Scientist: The target is a HepT-like domain-containing protein from Halanaerobium, and the site is a mostly helical surface. The binder is a 63-residue minibinder.

Target sequence: MTERGILTFIAKIEDELTELDQLKDRIQTVWGKYKINGDEFYLDSVALNLHGLYSGFEKIFLEVAKEIDENIPEGSSWHKELLDQMALKIKNLRPALISKESRDILDEYRAFRHIVRNVYANKYSDKKISILLDNFSNEYSKVKKEIQDFLNFLEEDID

Starting binder: MESLEEFARRLARSPKFRKYQRELYGEDADFSEEELVRWVLRLLRSADDEDELIRYFREKFLQ

Predicted starting complex, target first:
Amino acid sequence: MTERGILTFIAKIEDELTELDQLKDRIQTVWGKYKINGDEFYLDSVALNLHGLYSGFEKIFLEVAKEIDENIPEGSSWHKELLDQMALKIKNLRPALISKESRDILDEYRAFRHIVRNVYANKYSDKKISILLDNFSNEYSKVKKEIQDFLNFLEEDID
Amino acid sequence: MESLEEFARRLARSPKFRKYQRELYGEDADFSEEELVRWVLRLLRSADDEDELIRYFREKFLQ
Repeated sequence: MTERGILTFIAKIEDELTELDQLKDRIQTVWGKYKINGDEFYLDSVALNLHGLYSGFEKIFLEVAKEIDENIPEGSSWHKELLDQMALKIKNLRPALISKESRDILDEYRAFRHIVRNVYANKYSDKKISILLDNFSNEYSKVKKEIQDFLNFLEEDID
Repeated sequence: MESLEEFARRLARSPKFRKYQRELYGEDADFSEEELVRWVLRLLRSADDEDELIRYFREKFLQ
């Protein structure tokens, strides 16, 4: 990848992180309202935004897999395989994009992505969402920082 | 047949969907059409059953 190609890639990921910040704020706003009044209207919105948040991280992971790794997981388990791939250091290619701790954090959000089926059947639990969001701000900041550190690595590695 | 982007844009223009956004985030929340399109597409890309999610949005905001 050329120097200009790397800078363009970094810009794409930074744009996505900006969108994810907005999703984080939406989640915190609506979860706060749900905790005050218990209205399931807010709970549905939290669930949809959590789905969107994971999709946004996954878009970043797909860009890394496509543009740096040149290996995109395929098959029925590709969501999990993609996430696992981001936690790998790839010798002579790149450091891990995210830590194993962040991979475990994100795996809970990945597993929650079946939200529409749960919403229709009223089968999602505010207990599960409460567990996911217990340390949400810190967990989000950790993952974001790791991605930003990776982008700094790429920028410093430009020859 | 309607593409995902065409569907997302139709949803983003829906008065019911925009009312939903204002109820969640306040009356001064003024998301652009493009912001809402991106949000919808983000959800659709991650769905195991994209047709099920499309049906959910259609029933809730486009009927």

Colleague: All the structures and outcomes here are computed predictions, untested by experiment.

Scientist: What does Y56Q do, in the binder's helix 4?

Colleague: It comes out behind in the prediction. Y56 rests against target L48 and Y120, and with glutamine the binder has no reliable placement. That nonpolar patch probably needs the ring's broad surface.

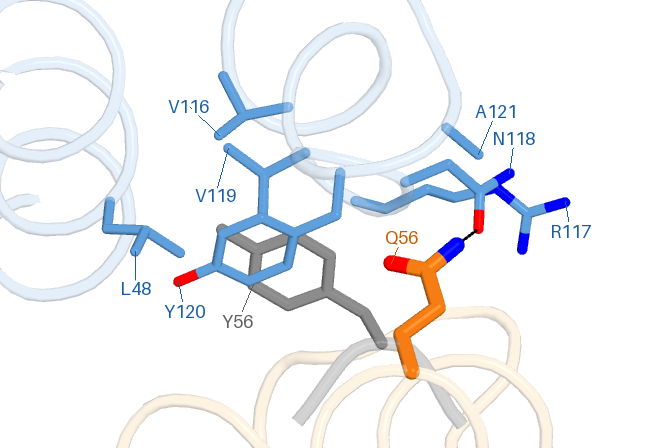
Y56Q near target L48 and Y120, with the old side chain gray, the new one orange and target residues blue. The close-ups each come from a single predicted structure, whose polar contacts are dashed; the text counts only contacts that most of the models share.

Scientist: What about L24Y+Y25I+R45L?

Colleague: That is expected to hurt. In helix 2, L24 nestles among target V30, F41, Y42 and S45, while Y25 hydrogen-bonds to target N49. Loop residue R45 has no steady partner. Crowding at 24 or losing the hydroxyl at 25 could matter, but the new arrangement is uncertain.

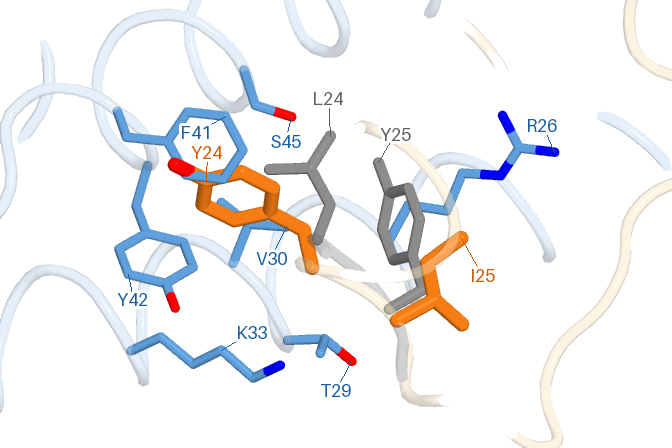
L24Y+Y25I overlaid on the parent pose, near target R26, V30 and F41.

Scientist: And E35L+R55H, in helices 3 and 4?

Colleague: The pair is predicted to destabilize the complex, leaving no dependable pose. E35 only grazes target Q22, as R55 does target Y120, so the contacts don't explain it.

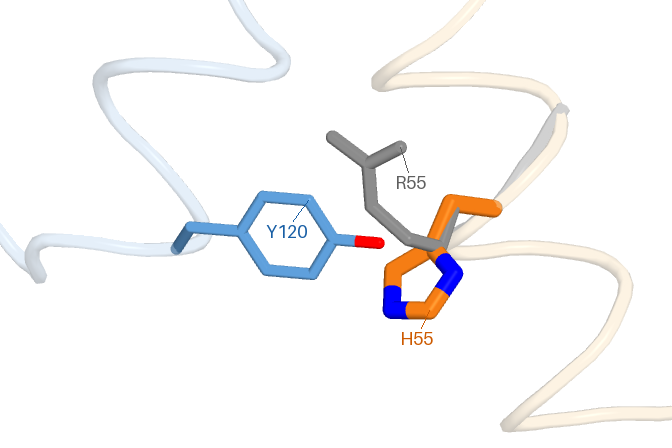
R55H overlaid on the parent pose beside target Y120.

Scientist: How does E35Q+D48E+Y56N fare?

Colleague: It falls behind in the prediction. It lengthens the loop acid that forms a salt bridge with target R113 and again removes the ring at 56. No clear binding mode emerges, and I can't single out one mutation.

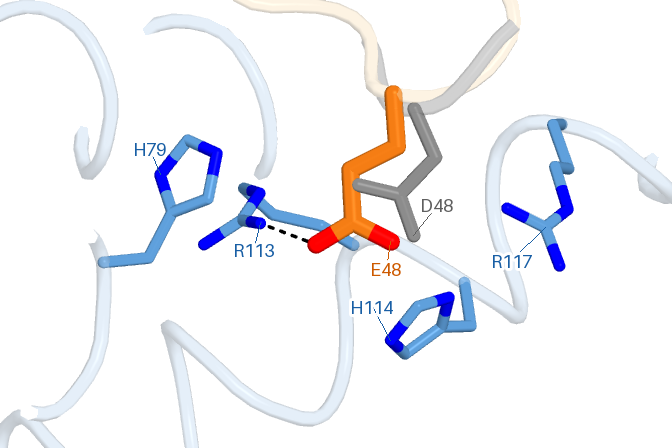
D48E near target H79, R113, H114 and R117.

Scientist: What happens with E52V, in helix 4?

Colleague: It is expected to help, and this design becomes the parent sequence. Glutamate forms a salt bridge with target R117 and touches target Y120; valine keeps just the Y120 contact. Exposed salt bridges often contribute little because water competes for the charges, so a compact nonpolar group may suit this spot better.

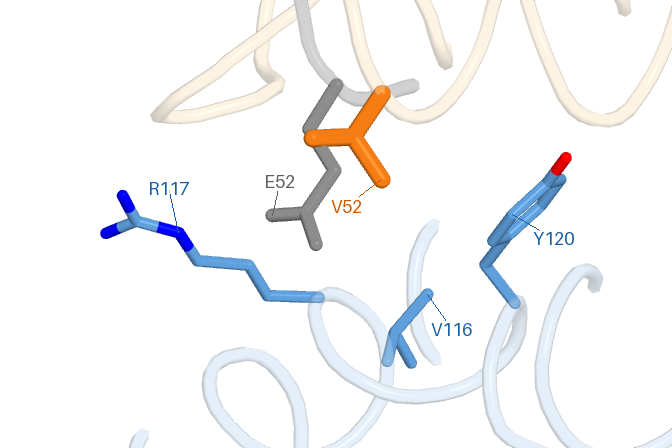
E52V beside target V116, R117 and Y120.

Scientist: And E23F, in helix 2?

Colleague: That comes out behind the new parent sequence in the prediction. E23 lies against target F41, a plausible partner for another ring, yet the mutant can't be placed with confidence. The contacts offer no reason.

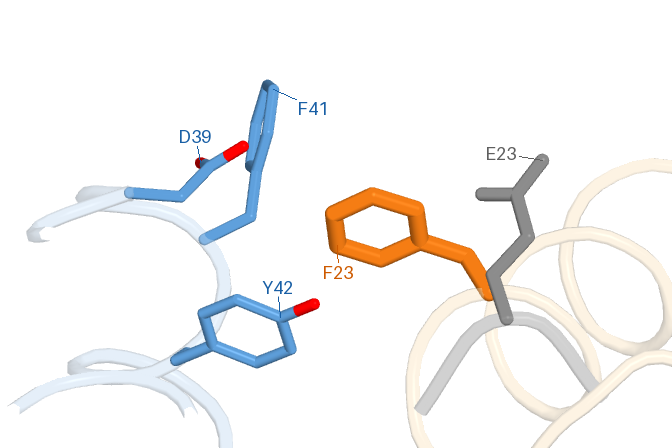
E23F near target D39, F41 and Y42.

Scientist: What does L43I do, in helix 3?

Colleague: It is predicted to stabilize the complex and is carried forward. Isoleucine keeps leucine's contacts with target L48 and H51, and a backbone hydrogen bond to H51 appears. Binder F57 also reaches target L48. Branching nearer the backbone may let the helices settle more snugly.

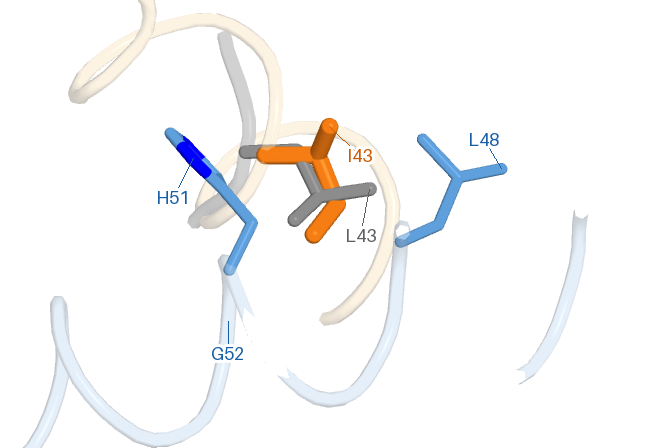
L43I beside target L48, H51 and G52.

Scientist: How does E23F behave on this parent sequence?

Colleague: Again it is expected to hurt. The ring extends the contact from target F41 to D39 and Y42, and binder Y20 hydrogen-bonds to F41's backbone. However, binder L24 loses touch with F41, so the ring may be displacing useful packing.

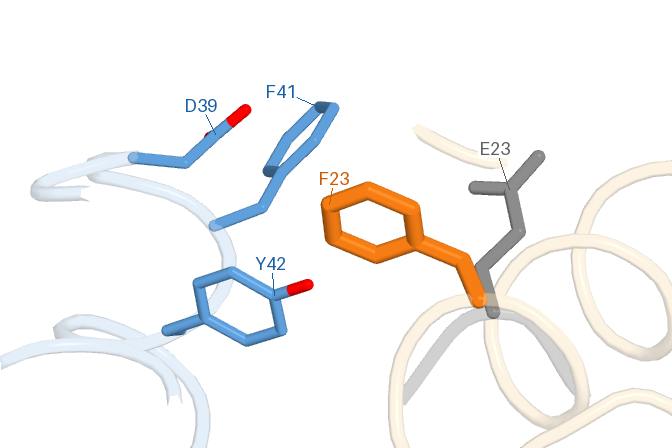
E23F with target D39, F41 and Y42.

Scientist: And E23F+R38H+R42Y?

Colleague: This design comes out ahead in the prediction and becomes the parent sequence. In helix 3, the arginines' salt bridges give way to hydrogen bonds, H38 with target E19 and binder Y42 with target E16. That tyrosine also lies along target E16, E19, L23 and G52. F23 sits as before, and binder Y20 bonds to the target backbone at F41 and S45, though binder Y25 loses its hydrogen bonds. Since E23F alone is unfavorable, the gain presumably needs one or both helix 3 mutations, whose rings combine packing with polar bonding.

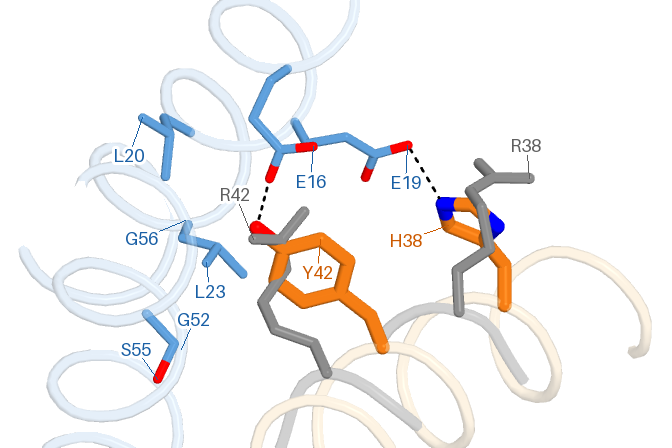
R38H+R42Y near target E16, E19, L23 and G52.

Scientist: What about Y56L?

Colleague: It is predicted to destabilize the complex severely. By now Y56 hydrogen-bonds to target D44 and leans on target V119 and Y120. Leucine, lacking both ring and hydroxyl, yields no settled pose, which suggests that hydrophobicity alone isn't enough.

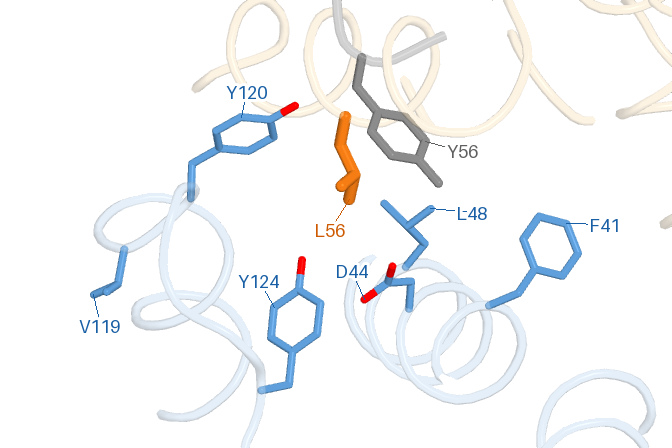
Y56L near target D44, V119 and Y120.

Scientist: And next door, F57W?

Colleague: That comes out far behind in the prediction. F57 fits against target L48, whereas tryptophan leaves the binder's position unresolved. The larger ring may simply lack room.

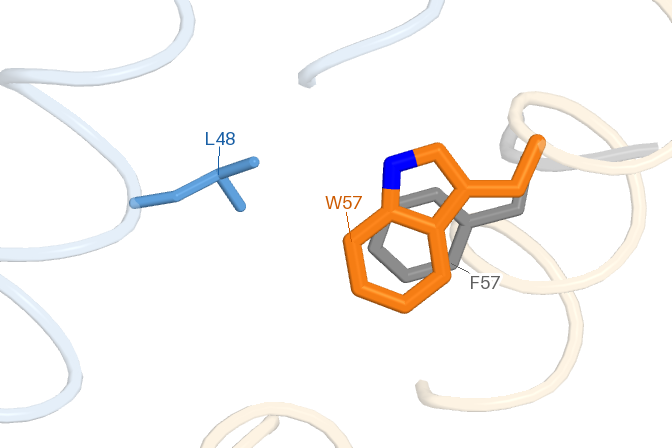
F57W beside target L48.

Scientist: What does L24A+Y42G do to the binder?

Colleague: It is expected to hurt badly. Alanine trims the side chain filling the space by target V30, Y42 and S45. Glycine removes the ring that bonds to target E16 and may loosen helix 3. Either could explain why no convincing pose remains.

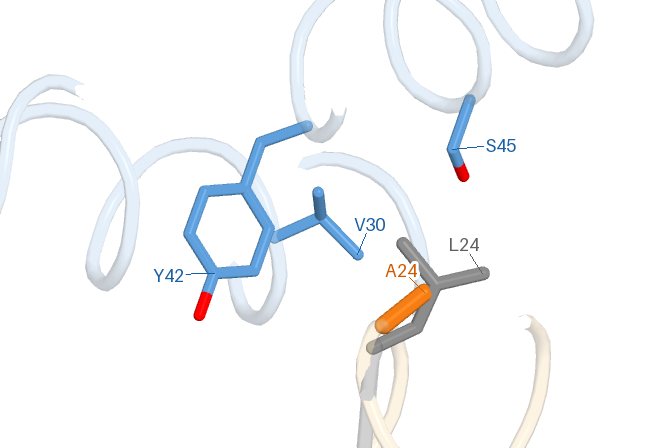
L24A overlaid on the parent pose, near target V30, Y42 and S45.

Scientist: How about Y25L+G26E+R55Y?

Colleague: The prediction puts it far behind, with its placement uncertain. Y25 covers target R26, T29 and V30, loop residue G26 skims target K33, and R55 meets target Y120. Lost ring packing or a strained turn without glycine is plausible, but the effects can't be separated.

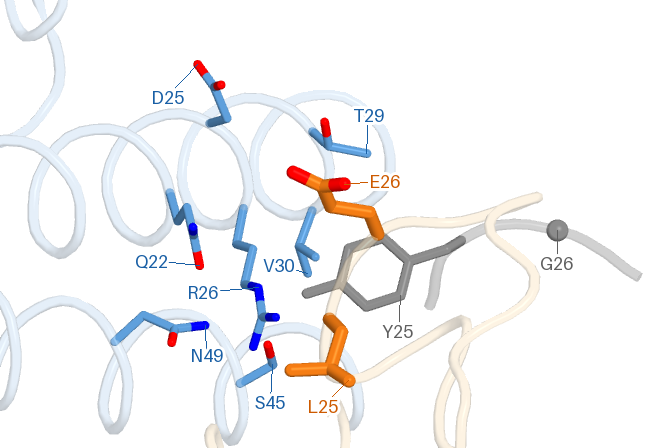
Y25L+G26E overlaid on the parent pose, near target R26, T29 and V30.

Scientist: And Y20L+Y42E+E59D?

Colleague: Strong destabilization of the complex is predicted, with no trustworthy pose. Leucine can't reproduce Y20's bonds to the target backbone, and glutamate at 42 would face the like charges of target E16 and E19. Aspartate may also fall short of target Y120, E59's hydrogen-bond partner. Any of these could contribute.

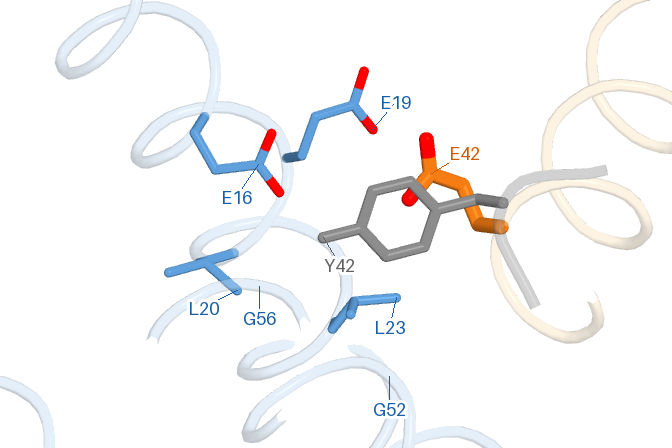
Binder Y42E overlaid on the parent pose, near target E16, E19 and L23.

Scientist: What does E59Y do by itself, in helix 4?

Colleague: It is expected to hurt a great deal. Glutamate both touches and hydrogen-bonds to target Y120, while tyrosine finds no lasting partner. Binder Y42 also slips off target G52. The glutamate's reach and ability to accept a hydrogen bond seem to matter.

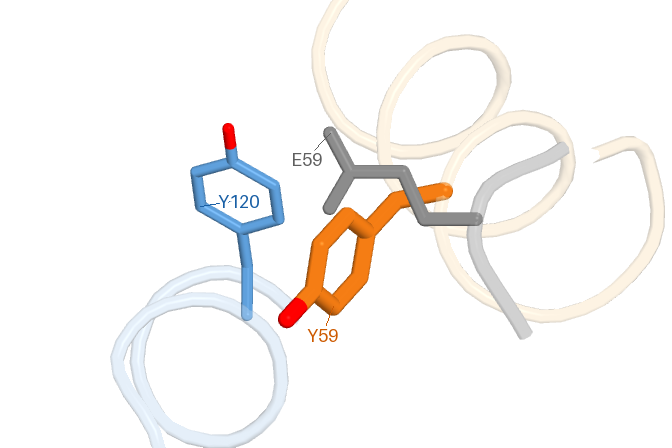
E59Y beside target Y120.

Scientist: And L53M+K60R, in the same helix?

Colleague: That design lands far behind in the prediction. Both original residues only brush the target, whereas M53 presses against target L48 and V116, and R60 forms a salt bridge with target D44. These added contacts don't account for the result.

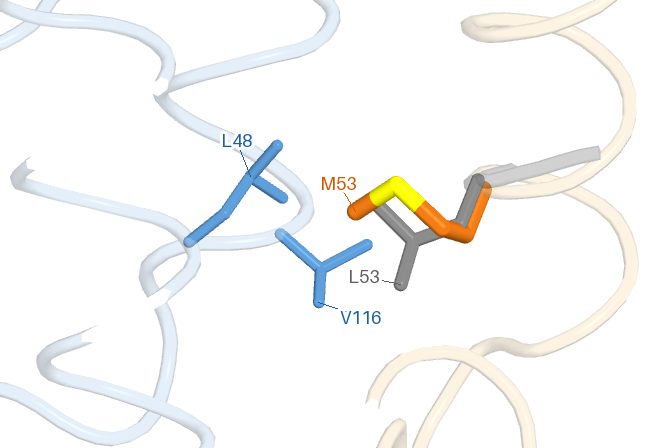
L53M near target L48 and V116.

Scientist: How does F23L+R55F compare?

Colleague: It is predicted to destabilize the complex. Leucine keeps target F41 but loses target D39 and Y42. F55 meets target Y120 as arginine does, but binder E59 lets go of it. These losses may outweigh the gains, which include a salt bridge from binder K60 to target D44.

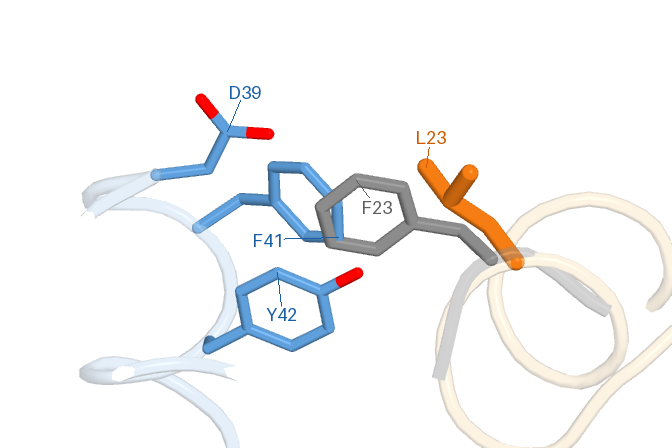
F23L near target D39, F41 and Y42.

Scientist: And F57E?

Colleague: It comes out far behind in the prediction. The F57 ring rests on target L48, and with glutamate the binder has no well-defined position. Burying a charge against that nonpolar side chain is probably costly. Together with F57W, this suggests the spot needs a nonpolar group of about phenylalanine's size.

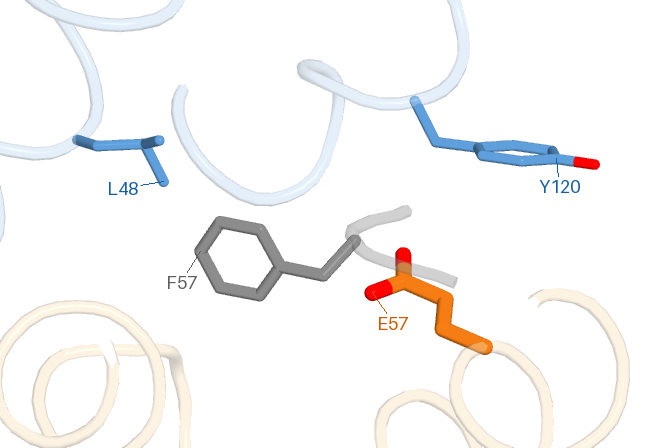
F57E overlaid on the parent pose, near target L48 and Y120.

Scientist: What about A47P+R55Q?

Colleague: The pair is expected to help, and both are kept. Loop residue A47 hardly reaches target H51, while proline sits against target W78. Q55 keeps the contact with target Y120 and adds a hydrogen bond. Binder S46 now bonds to target H51, and binder D48 and D49 engage target H114, although some packing on target R26 and G52 is lost. Proline may hold the loop in a useful shape, but neither mutation can be credited alone.

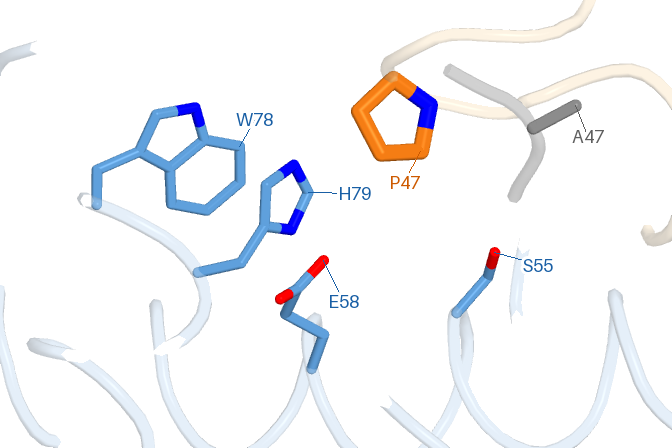
A47P near target W78 and H79, with the old binder overlaid on the new pose.

Scientist: Which design is best overall?

Colleague: The one carrying E23F+R38H+R42Y+L43I+A47P+E52V+R55Q. It comes out far ahead of the start in the prediction, with a confidently modelled interface.

Final binder: MESLEEFARRLARSPKFRKYQRFLYGEDADFSEEELVHWVLYILRSPDDEDVLIQYFREKFLQ

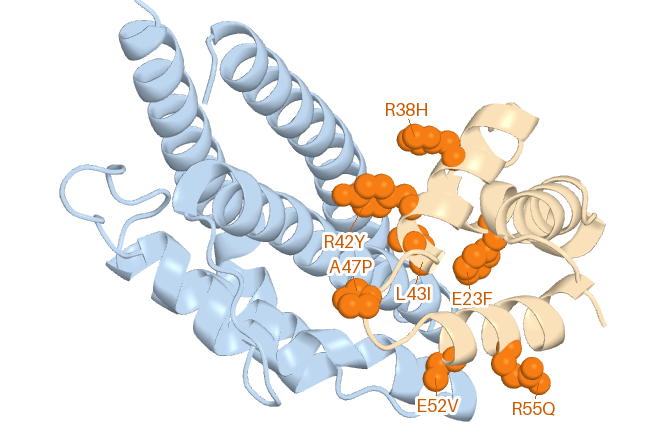
The whole final complex, with the target pale blue, the binder pale orange and side chains that differ from the start as orange spheres.

Scientist: So what does this target want from a binder?

Colleague: The predictions favor nonpolar packing around target L48, supplied by binder W39, I43, Y56 and F57. Helix 2 covers the patch around target V30 and F41 with Y20, F23, L24 and Y25, though F23 is favored only in combination. Opposite target E16 and E19, they prefer hydrogen-bonding rings, binder H38 and Y42.

In the loop, they favor P47 against target W78, with the acids D48 and D49 facing target R113 and R117. Helix 4 suits a compact nonpolar V52, with Q55 and E59 hydrogen-bonding to target Y120.

They argue against removing the ring at 56, enlarging or charging 57, and putting tyrosine at 59. Stripping the side chains at 24 and 42, or placing an acid at 42, also looks unfavorable, though that evidence comes only from combined mutations.